The target was a gamma-glutamylcyclotransferase family protein from Alcanivorax, possibly a single domain of it. Its site consisted of helical residues and adjoining loops, and the binder was an 88-residue helical minibinder.

Target sequence: MLVFVYGTLKRGDSNHHYLRRARFVGESLSPPHFQLFDLGAYPGAWMPGEECLQGEVYEVGALTLASLDHLEEVPRVYRRETLQTEYGEAFVYVLQRMPRGARRCRSGCWKGSE

Starting binder: RTEEEKEAEVNRVELEVLKEHLAMYKRDLARLRAGESVKGLDLAKAKKLKKDHEDYLEEYKDMPKLAEQRATIKKVLVVLDKIIAVLQ

Every structure and outcome here was computed, and none was measured in a lab.

Relative to the starting design, E14L made the predicted interaction stronger. On the binder's first helix, E14 had formed salt bridges with target R20 and R21, whereas leucine lay against target L63. Binder E3 and M63 picked up the arginines, although hydrogen bonds from binder N11 and Y60 were lost. Covering the hydrophobic L63 was probably worth more than the old charge pairs, and this variant became the running best.

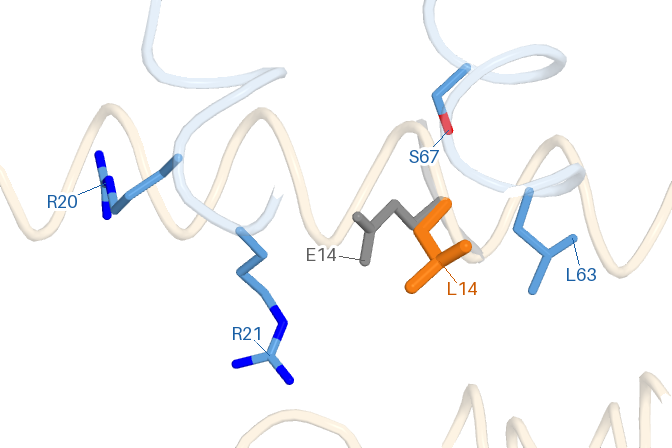
E14L beside target R20, R21, L63 and S67, with the old side chain gray, the new one orange and target residues blue. Throughout, dashed lines are the polar contacts of just the one model drawn; the text counts only contacts that most of the models share.

Introduced into the running best, M63D produced no net change in predicted binding. This binder loop residue traded packing against target R21 for a salt bridge to it, while binder E3 lost its bridge to target R20. The effects may have cancelled, and methionine stayed.

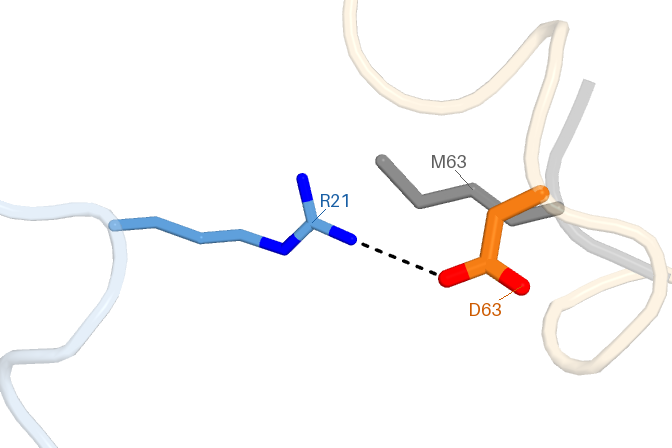
M63D beside target R21.

K6W probably impaired binding severely, going by the prediction. The first-helix lysine had rested on target H17. Tryptophan touched both H17 and target S14, but binder E9 lost its hold on target Y18, suggesting that the bulky ring disturbed a more valuable neighboring contact.

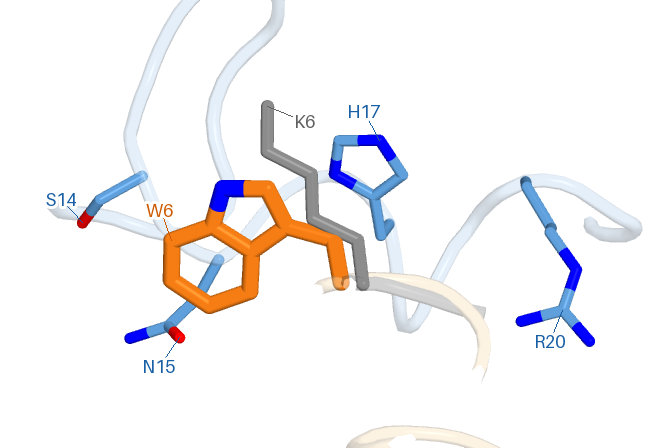
K6W with target S14, N15, H17 and R20.

With E16I/M63R, the running best was predicted to be outperformed. On the first helix, isoleucine replaced a hydrogen bond to target H70 with nonpolar contact. In the loop, arginine still lay against target R21 despite their like charges, and binder E59 lost its salt bridge there. These contacts did not clearly explain the gain, and neither change was tested alone. Both were carried forward.

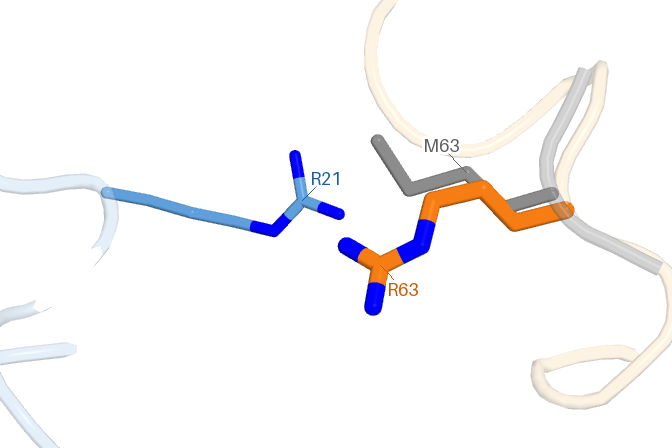
M63R beside target R21.

The binder carrying V13S fell far short of the running best in modelled binding. This first-helix valine had nestled among target Y18, S67 and H70. Serine offered only a hydrogen bond to S67, and binder I16 came away from H70. A small polar group apparently could not replace that nonpolar fit.

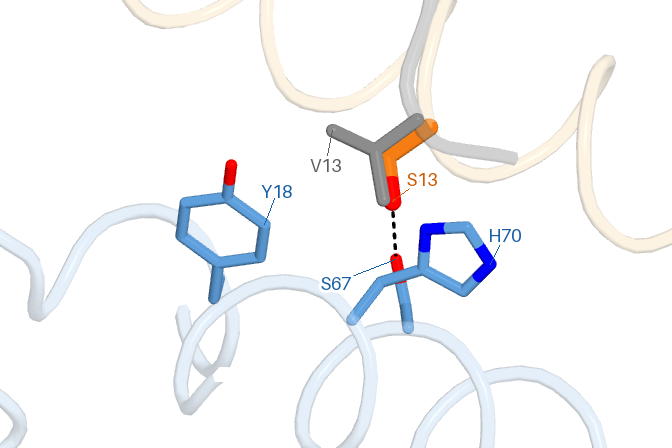
V13S among target Y18, S67 and H70.

Upon V17H, the complex was expected to form much less readily. The first-helix valine had sat against target A66, and the variant could not be placed reliably on the target. Histidine may have been too large or too polar for such a close approach.

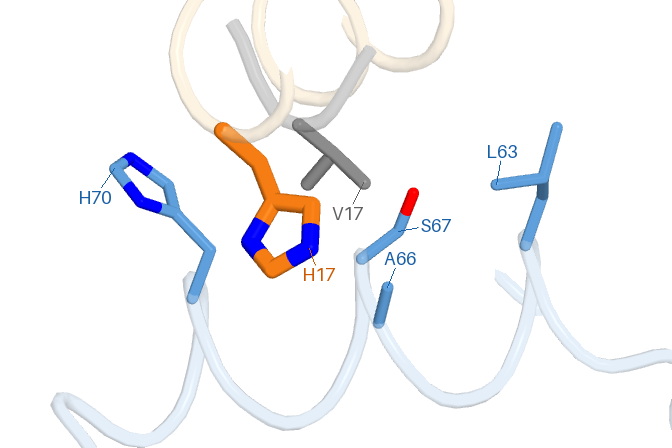
V17H with target L63, A66, S67 and H70.

Compared with the running best, K6N/L18N made the computed interaction far weaker. These first-helix residues had leaned on target H17 and L63, respectively. Short, polar asparagines plausibly covered those surfaces poorly, but no dependable binding arrangement emerged, and the blame could not be divided.

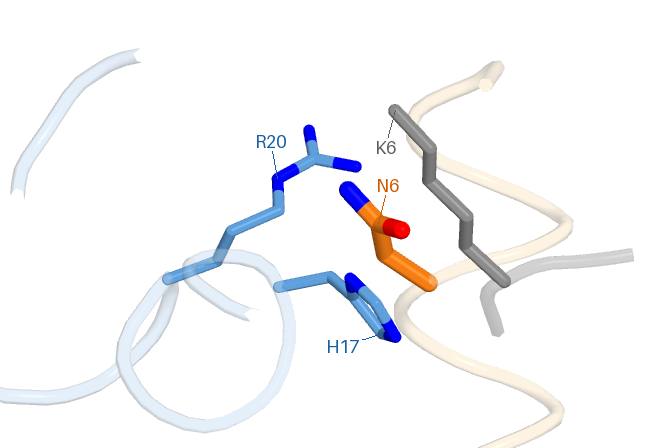
K6N laid onto the earlier design's pose, near target H17 and R20.

Y56A produced a predicted gain in binding when added to the running best. Alanine on the second helix kept the tyrosine's contact with target L63. Binder D52 now reached target A62, binder E7 formed a salt bridge with target R21, and binder V17 took over from I16 against target H70. Removing the large ring may have let the helices settle differently. The change was kept alongside E14L/E16I/M63R.

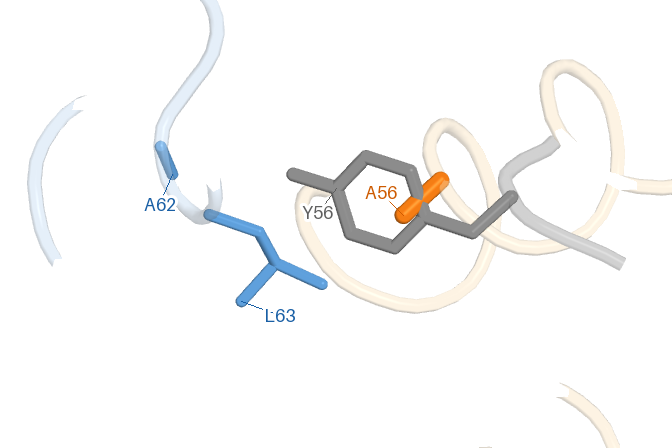
Y56A beside target A62 and L63.

E9Y/R63A probably did great harm to binding, as modelled. On the first helix, tyrosine still touched target Y18 but lacked the glutamate's hydrogen bond, while alanine in the loop only grazed target R21. Binder E7 also lost its bridge to R21. A new hydrogen bond from binder N11 to target R20 apparently did not compensate.

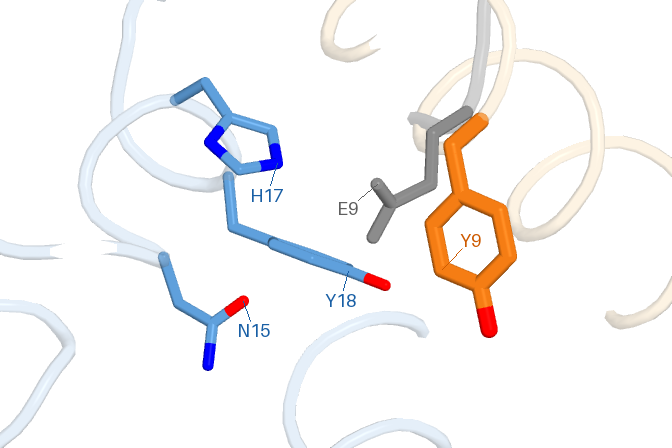
E9Y with target N15, H17 and Y18.

With K6H, the running best was matched in predicted binding. Histidine rested on target H17 as lysine had, and binder E9 added a hydrogen bond to that residue. Unlike tryptophan, the smaller ring left E9's contact with target Y18 intact, which may explain the tolerance. Lysine was retained.

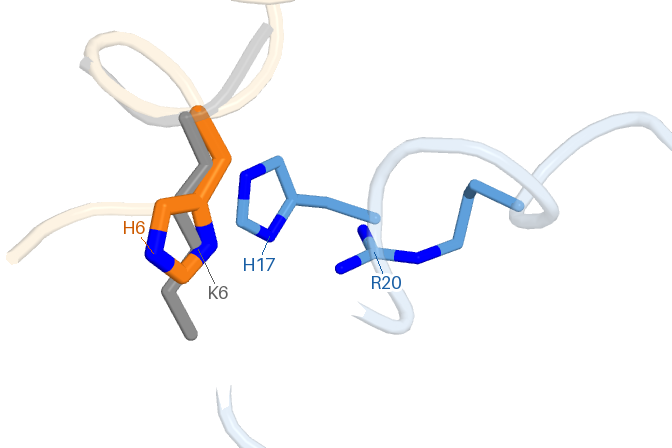
K6H near target H17 and R20.

The variant carrying E9T underperformed the running best in computed binding. Glutamate had both lain against target Y18 and hydrogen-bonded to it, whereas threonine hardly reached it. Polarity without length seemed insufficient here.

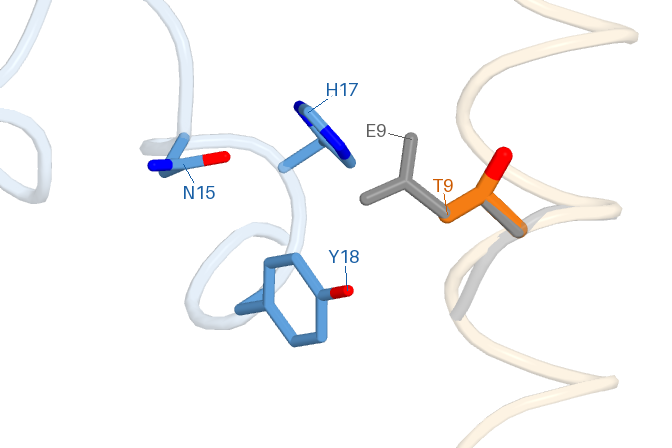
E9T with target N15, H17 and Y18.

After E9I/V10W, the complex was predicted to form far less readily. Isoleucine could not supply E9's hydrogen bond to target Y18, and tryptophan put a large ring where the first-helix valine had fitted against target H17 and Y18. Either could have hurt, but the modelled complex was too uncertain to say how.

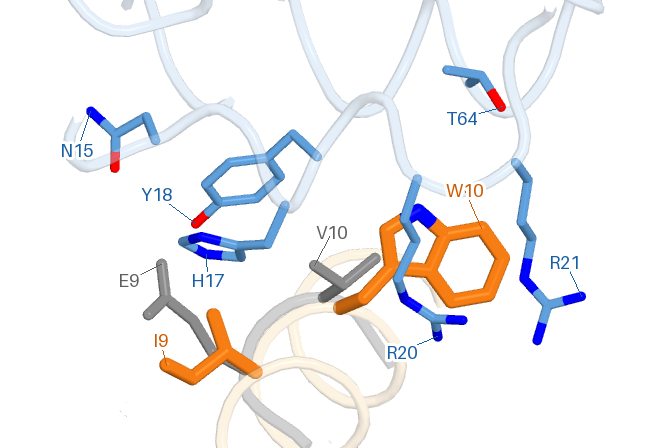
E9I/V10W with target N15, H17, Y18, R20, R21 and T64.

Relative to the running best, L18I left the predicted interaction neither stronger nor weaker. Both isomers contacted target L63 from the first helix, so hydrophobic character seemed to matter more than branching. Leucine stayed.

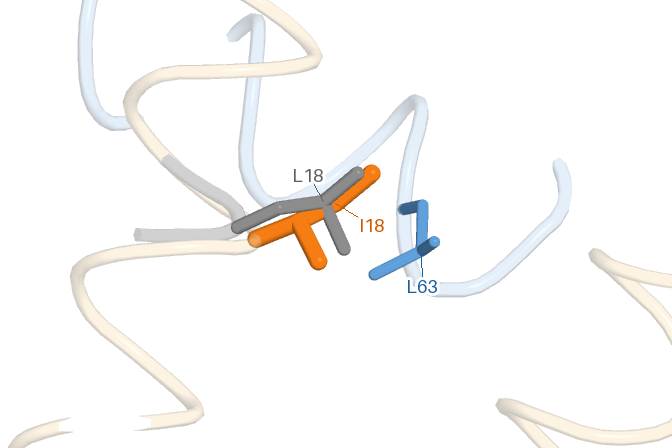
L18I beside target L63.

Placed in the running best, I73N produced a large loss in modelled binding. This third-helix isoleucine had only brushed target L63, and asparagine made no lasting target contact. Target H70 also switched from binder V17 to I16. Such small differences hardly explained the loss, though the isoleucine may have supported the binder's own helical bundle.

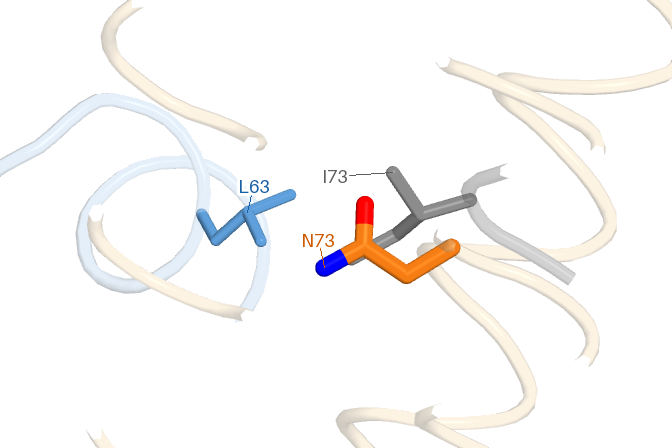
I73N near target L63.

V10H was predicted to impair binding greatly. Histidine kept the valine's contacts with target H17 and Y18 and added hydrogen bonds to the H17 backbone and target R20. However, despite further gains elsewhere, binder E9 left target Y18 and binder E7 lost its bridge to target R21. As with K6W, a larger residue seemed to win contacts at its neighbors' expense.

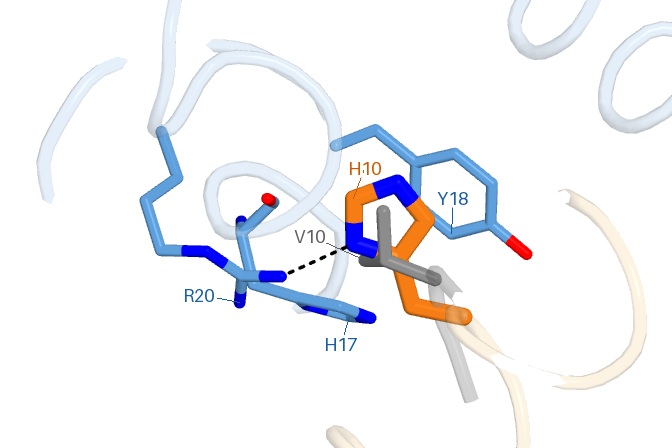
V10H with target H17, Y18 and R20.

Against V13S/H21L, the running best remained the better predicted binder. Serine kept only target Y18 among the valine's partners, and binder E9 gained a hydrogen bond to target H17. Farther along the first helix, H21L exchanged a glancing contact with target A66 for one with target L63. The loss was milder than with V13S alone, but the background had changed too, so H21L could not be credited.

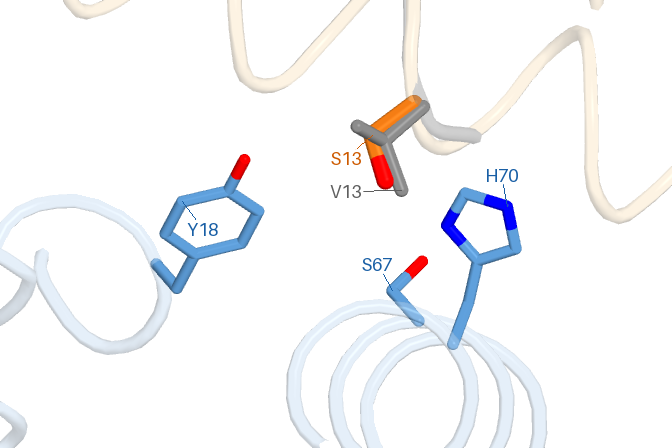
V13S beside target Y18, S67 and H70.

The binder carrying E9Y alone trailed far behind the running best in expected binding. No trustworthy arrangement was found to compare with the glutamate's hold on target Y18. The result showed that E9Y could produce a large predicted loss without R63A.

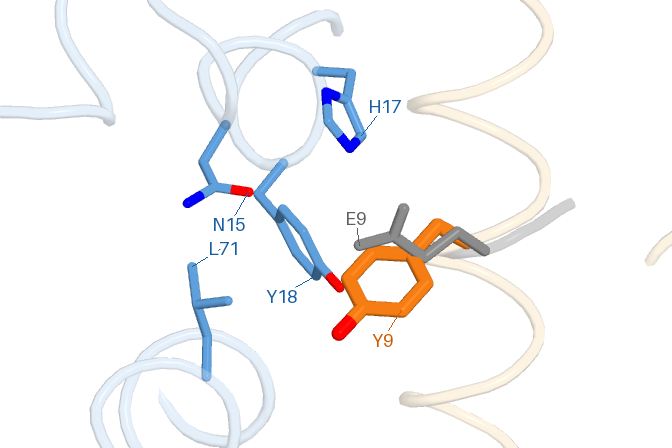
E9Y laid onto the earlier design's pose, with target N15, H17, Y18 and L71.

Upon K6H/V13Q, the complex was computed to form much less readily. The original residues had covered target H17, Y18, S67 and H70, but the variant's placement was unresolved. Since K6H alone had been neutral, the likelier cause was the longer, polar glutamine in the valine's place.

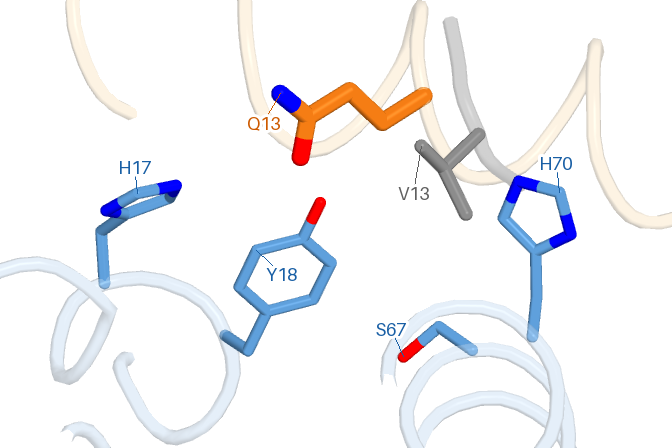
V13Q with target H17, Y18, S67 and H70.

The best design overall carried E14L/E16I/Y56A/M63R. It was predicted to bind far better than the start, with a confidently modelled interface.

Final binder: RTEEEKEAEVNRVLLIVLKEHLAMYKRDLARLRAGESVKGLDLAKAKKLKKDHEDALEEYKDRPKLAEQRATIKKVLVVLDKIIAVLQ

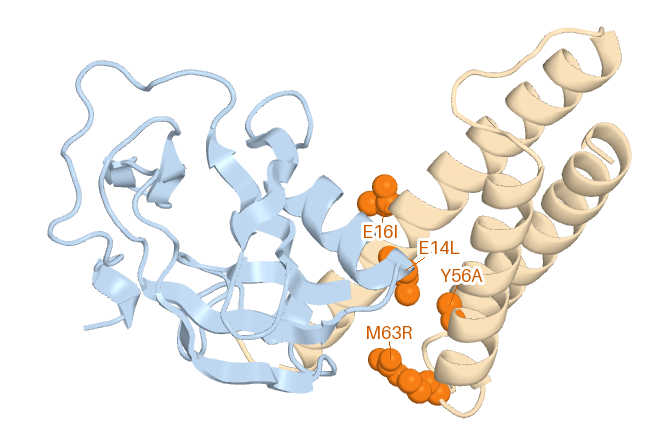
The final complex, with the target pale blue, the binder pale orange and side chains that differ from the start as orange spheres.

For this target, the predictions favored an interface carried mainly by the binder's first helix. Compact, nonpolar V10, V13 and V17 fitted along target H17, Y18, A66, S67 and H70. Target L63 was best served by leucine at binder position 14, leucine or isoleucine at 18, and a small alanine at 56. Binder position 9 favored glutamate, able to reach and hydrogen-bond to target Y18, while position 6 accepted lysine or histidine against target H17. Binder I16 and R63 were supported only as a pair.

The predictions argued against tryptophan at binder position 6, rings at 9 or 10, and polar replacements at 13, 17 or 73. They also disfavored new hydrogen bonds that came at the cost of the valines' fit or of binder E9's contact with target Y18.